The target was a NUDIX domain-containing protein: MKQSAGLVLYRFRDDVVEVLLGHMGGPLWARKDAGGWTIPKGEVEPGEDARSAALREFAEELGVPAPAAEAPDLDLGTVRQRAGKLVAAWAREADLDVTAISSNTFALEWPPRSGRMQEFPELDRAGWFPLARARGLVVAGQVPLLDRLEERIAAGAAGGVGAAPPGAVPPGTVRGEARDDTRDDAPGT

The starting design was a 67-residue minibinder: QEPTYFAYIWLDEDGLVVVEVYEEGKKEPLGITKMDLEEFHEEFDGNRERFVREKAIEATEKNLENQ

Here is the predicted structure of the unmutated complex.
Amino acid sequence: MKQSAGLVLYRFRDDVVEVLLGHMGGPLWARKDAGGWTIPKGEVEPGEDARSAALREFAEELGVPAPAAEAPDLDLGTVRQRAGKLVAAWAREADLDVTAISSNTFALEWPPRSGRMQEFPELDRAGWFPLARARGLVVAGQVPLLDRLEERIAAGAAGGVGAAPPGAVPPGTVRGEARDDTRDDAPGT
Amino acid sequence: QEPTYFAYIWLDEDGLVVVEVYEEGKKEPLGITKMDLEEFHEEFDGNRERFVREKAIEATEKNLENQ
């Protein structure tokens, strides 16, 4: 089974987590917005470790090396795509100027039956999106990766300011139950 | 020597990707498959030659199953 690997950058803007997505290039995706965006990713080559592939594919598809991590990368694990291909992903806290994107290309005969083999960018543009919006833009099979990113960020925030190294979980807090809606058995009290 | 394959690929009126794959030198397609854009993105992954070969093999195997 073939494996792909990807790297999603994230950043904080006004306390909102944003992620970097690329819009898939070529004529089949040209009119697709919702479901037409992806994390930068590509196939792992024989003998290549998946994290190394994620970094390489990032550079190929965006035209610049992945920026230096501002915090340790998060391992988001794997998802199985609809066709059965596995995708391993990492998230990196970093910023990138999306106006400098220069993607590698793929070839496709277009229009069909025209005899015209044309080259199209793998990603035709990139953008930063709040996580909530990114879930609706990204191909559906990648949504679990964004959910895991959100969970990891939330777990890190709950890991205690000024506390021991990561791994500490604060005591459970019942945030949605600030009011006392618990019923006593006392009738007519 | 391995056969040469090619395919025509387009969107139909329902937004599905149609892949009509051929062996070079043959008039009839080996097969025609449809998939949605997400599935196509995952399988194509920017590699036309591999994708077309994979679809040709699938079509050939399906044709043998139907004999």

The site offered greasy surfaces at target L28, W29, F106 and L108, and positive charges at target K41, R82, K85 and R113. The binder met it with its first helix and the following loop, supported by two strands and a second helix. Every structure and binding outcome here came from computer models, and none was measured.

Each candidate was built on, and compared with, the best design so far, which we'll call the baseline. The first, H41L+E42D, was predicted to weaken binding greatly. In the binder's first helix, H41 had rested against target M24 and W29, while E42 touched target Q81. Leucine gave up a polar ring and aspartate shortened the acid's reach, but the candidate could not be placed reliably, so its contacts were unknown.

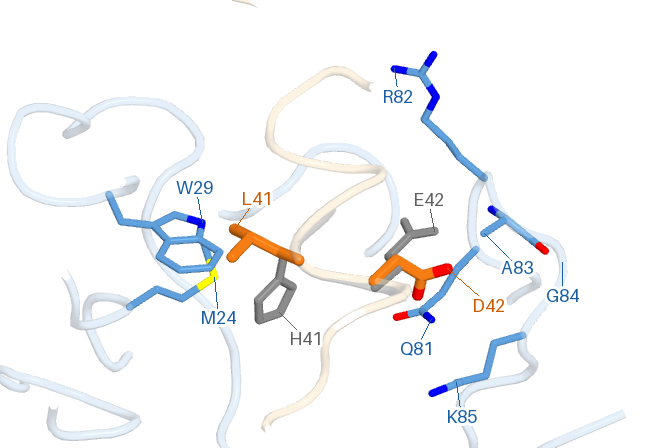
H41L+E42D overlaid on the baseline pose near target M24, W29, Q81 and K85, with old side chains gray, new ones orange and target residues blue. Throughout, dashed lines are the polar contacts of just the one model drawn; the description keeps to bonds found in a majority of the models.

T4D+E42D+G46D was also a poorer predicted binder. Binder T4 had made no lasting contact, and G46 only grazed target F106 and E122. No dependable pose emerged, though replacing a flexible glycine with an acid near E122 may have been unfavorable.

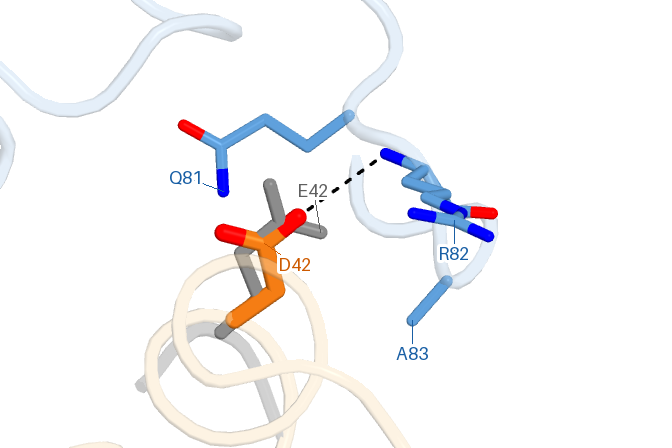
E42D beside target Q81, R82 and A83.

Next, E38I+F40L+R48Q was expected to hurt. Binder E38 had hydrogen-bonded to the backbone of target G141, F40 had lain against target L28 and W29, and R48 had touched target M117. An isoleucine side chain could not make that hydrogen bond, but with the new placement uncertain, the cause stayed open.

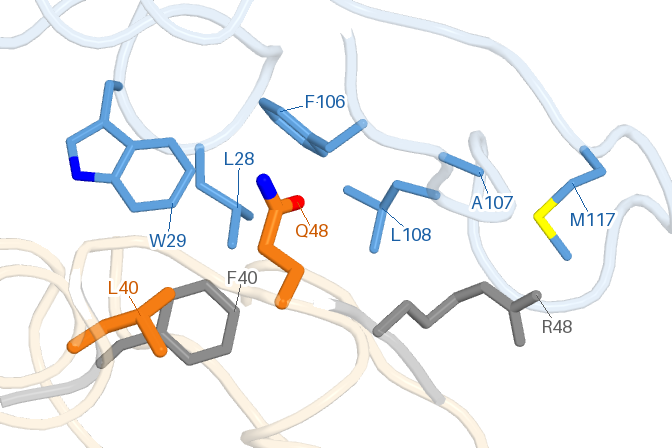
F40L+R48Q overlaid on the baseline pose near target L28, W29, F106 and M117.

I9L+L11S+R48L brought a large predicted loss. The binder's first strand had set I9 against target L108 and L11 against target L28. Serine probably stripped away some of that hydrophobic cover, although the model gave no trustworthy pose to check.

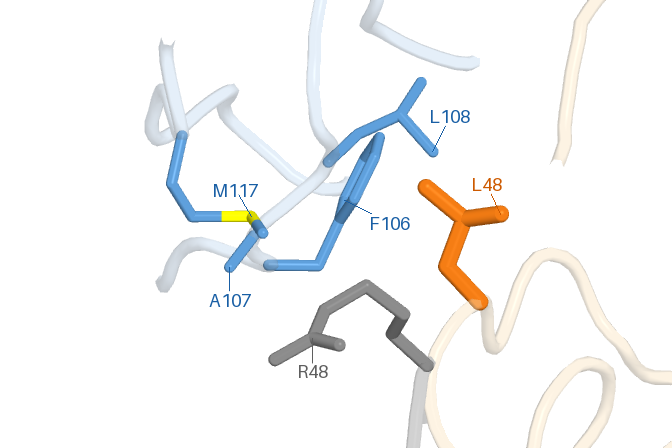
R48L superimposed on the baseline pose beside target F106, L108 and M117.

With F40V+F44S, predicted binding fell sharply. These two binder rings had covered separate patches, F40 at target L28 and W29, and F44 at target F106. Shrinking both plausibly left too little surface to seat the helix, and no clear binding mode appeared.

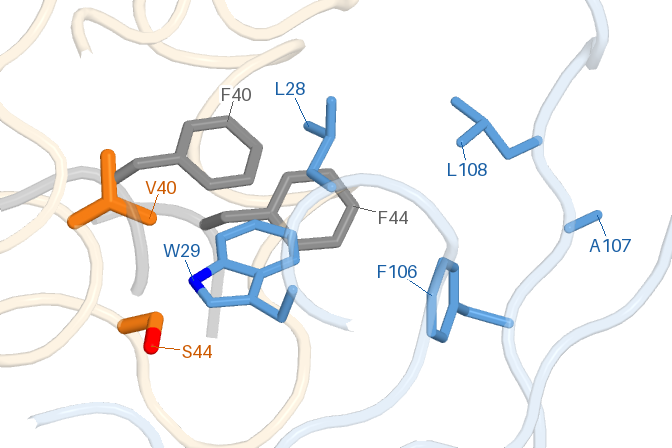
F40V+F44S near target L28, W29, F106 and L108.

K26E+F44K+R48Y was predicted to strengthen binding greatly. Binder K44 kept the old contact with target F106 and added a salt bridge to target E122. Lysine suited that spot, having a hydrocarbon stem for the ring and a charged tip for the acid. In the second helix, Y48 lay against target F106 and L108, whereas arginine had touched M117. Binder position 26 had no stable contact before or after.

Elsewhere, binder I9 reached target L28 and H41 reached target T38 and V139, while the backbone of E42 lost a hydrogen bond to target K85. Positions 44 and 48 looked the likely contributors, though neither was tested alone. All three substitutions entered the baseline.

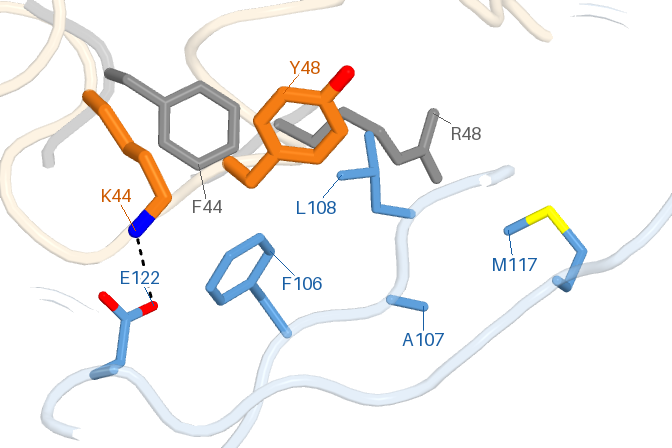
F44K+R48Y among target F106, L108, M117 and E122.

E39Q+T60I left predicted binding essentially unchanged. Binder E39 had formed a salt bridge with target R82, which glutamine merely brushed, and position 60 made no regular contact either way. That bridge seemed dispensable, but the baseline stayed as it was.

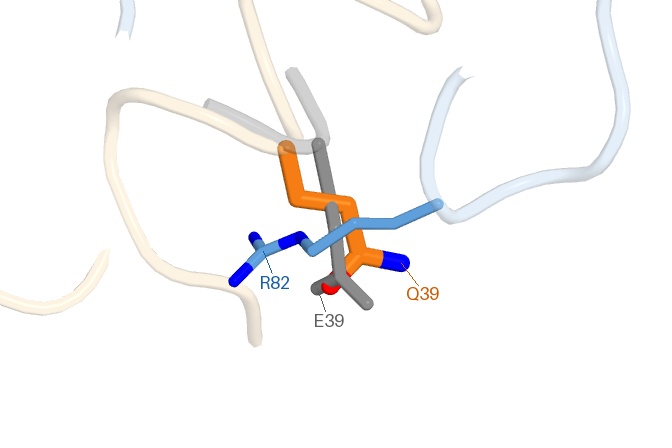
E39Q next to target R82.

E42N+D45T was expected to hurt badly. Binder D45, in the loop after the first helix, had hydrogen-bonded to target S4 and paired with target K41 and K85. Neutral threonine lost all of those bonds. Binder N42 gained hydrogen bonds to target Q81 and, through the backbone, K85, which apparently could not make up for removing an acid from between two lysines.

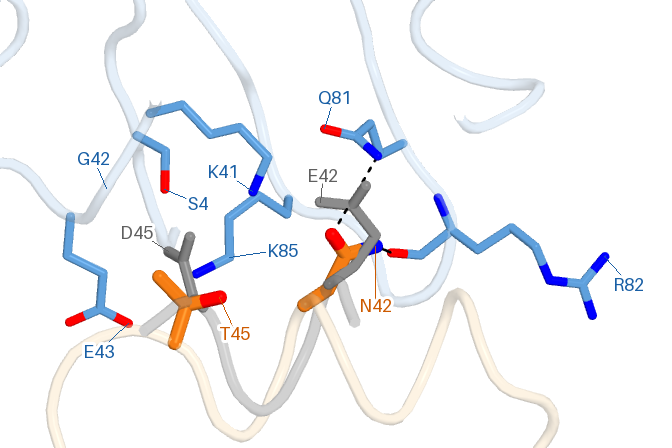
E42N+D45T with target S4, K41, Q81 and K85.

A large predicted loss also followed Y8W+D45Q+R50M. Binder Y8 had lain along target E109, P112 and R113, and R50 had paired with target E43. The candidate enlarged that ring and removed the charges at both 45 and 50. Lost charge pairing was a reasonable suspect, but the pose was too uncertain to say.

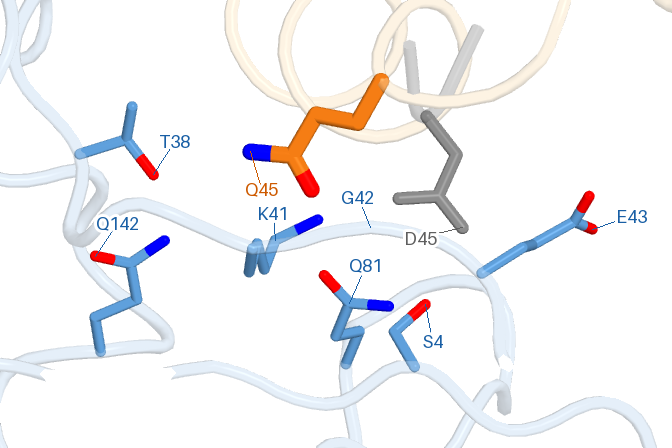
D45Q overlaid on the baseline pose near target S4, K41, G42 and E43.

E13K+E39Q was a better predicted binder, and both substitutions were carried forward. Binder Q39 again traded the salt bridge to target R82 for a glancing touch, while loop position 13 had no persistent contact as either residue. Since E39Q had made no difference alongside T60I, E13K may have mattered, perhaps through overall charge. The contacts did not explain the gain.

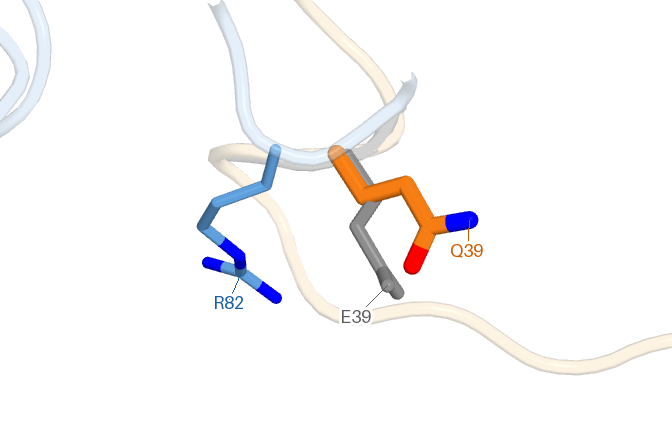
E39Q and the neighboring target R82.

E42Q+K44L was predicted to weaken binding substantially. Binder L44 still touched target F106 but could not pair with E122. Binder E42, which by now hydrogen-bonded to the backbone of target R82 and A83, gave way to a glutamine resting against target K85. The result fitted the idea that hydrophobic contact was only part of K44's job, though either substitution could have been responsible.

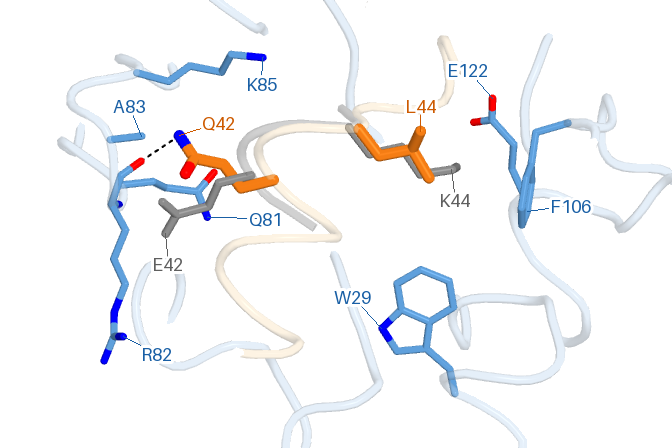
E42Q+K44L near target R82, A83, K85, F106 and E122.

E38R+R50M produced a steep predicted loss. Binder E38 had held a salt bridge to target R82 and its hydrogen bond to target G141. Arginine made neither, and although it touched target V139 and A140, it put a positive charge beside R82. Binder M50 lost the pairing with target E43, so the charge match probably suffered in both places.

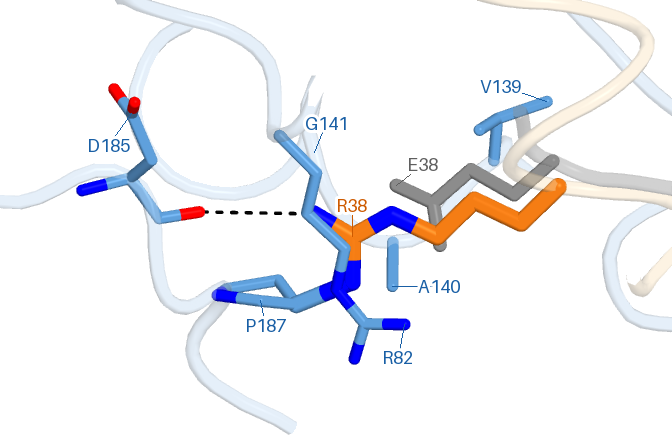
E38R beside target R82, V139, A140 and G141.

E20L+L37R+F40D made a far poorer predicted binder. Binder E20 had paired with target R113, L37 had leaned on target W29 and K32, and F40 had covered target L28 and W29. No reliable complex emerged, but the chemistry looked mismatched, with a greasy residue offered to a charge and charges offered to a greasy patch.

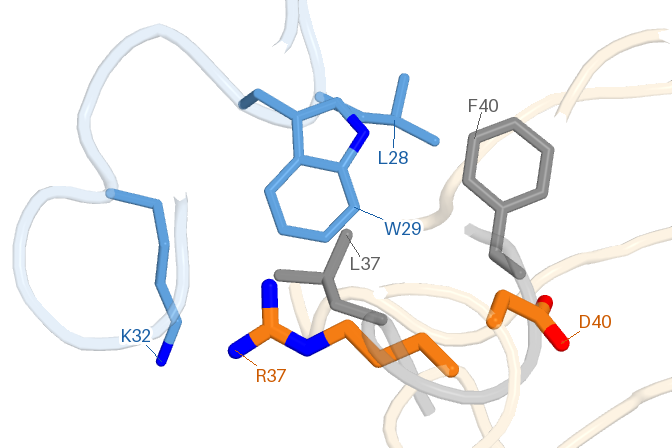
L37R+F40D superimposed on the baseline pose at target L28, W29 and K32.

F40W+E42W+D45L was expected to hurt considerably. Binder W40 kept target L28 but exchanged W29 for L108, and W42 shifted to target K2, Q3, S4 and K85. Binder L45 lost the aspartate's polar bonds and scarcely met the target, while E38 lost its bond to target G141. Added bulk seemed a poor replacement for those specific interactions.

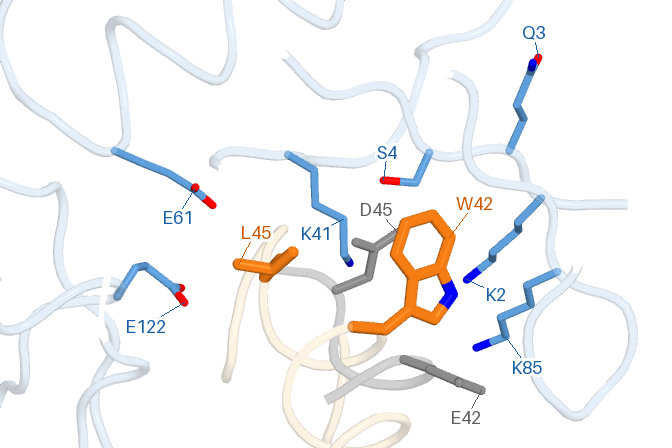
E42W+D45L among target K2, Q3, S4, K41 and K85.

For E42K+K44I+D45N, the predicted loss was again large. Binder K44 and D45 had supplied salt bridges that isoleucine and asparagine could not, and lysine at 42 reversed a charge near target R82 and K85. Poorer electrostatics was a likely explanation, although the model never settled on a placement.

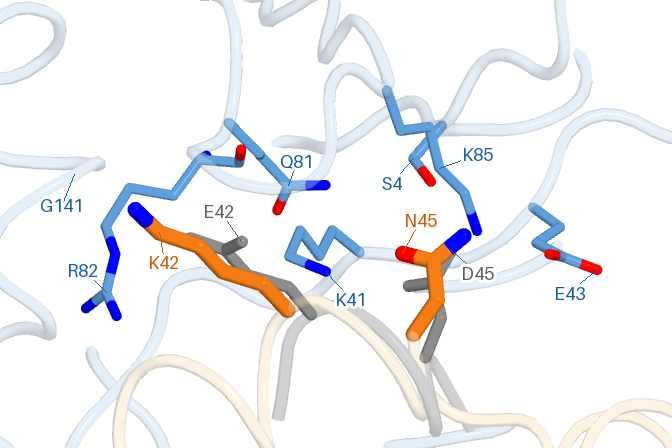
E42K+D45N overlaid on the baseline pose near target S4, K41, R82 and K85.

I9Y+D36E+H41M was predicted to weaken binding severely. Binder I9 had spanned target L28 and L108, D36 had paired with target R82, and H41 had nestled among target M24, W29, T38, K41 and V139. The new shapes may have fitted poorly, but there was no credible pose to inspect.

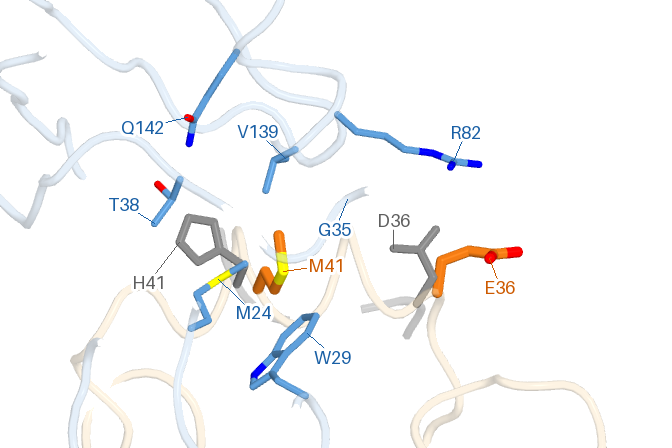
D36E+H41M with target M24, W29, T38, R82 and V139.

The best design overall, a far better predicted binder than the start, therefore carried E13K+K26E+E39Q+F44K+R48Y: QEPTYFAYIWLDKDGLVVVEVYEEGEKEPLGITKMDLEQFHEEKDGNYERFVREKAIEATEKNLENQ

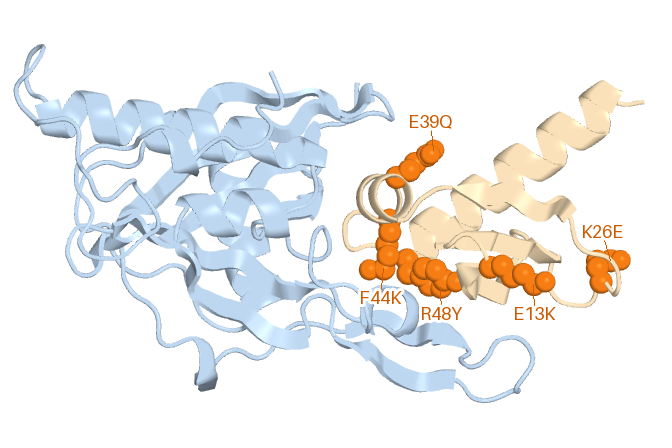
The final complex, with the target pale blue, the binder pale orange and the side chains changed from the start as orange spheres.

So what did this target want? Because substitutions always came in groups, each preference was an inference. The predictions favored hydrophobic cover over target L28 and W29, from binder I9, L11, V17, L37 and F40, with H41 kept alongside. They favored an aromatic residue at binder 48 against target F106 and L108, and a lysine at 44 that reached both target F106 and E122.

Around those patches, they favored matched charges: binder D45 between target K41 and K85, binder D36 and E38 at target R82, binder E20 at target R113, and binder R50 at target E43. Glutamate was preferred at binder 42, whereas the acid at 39 was expendable. The things to avoid, by these predictions, were shrinking or charging the residues over target L28 and W29, neutralizing binder D45, and pointing a positive charge at target R82.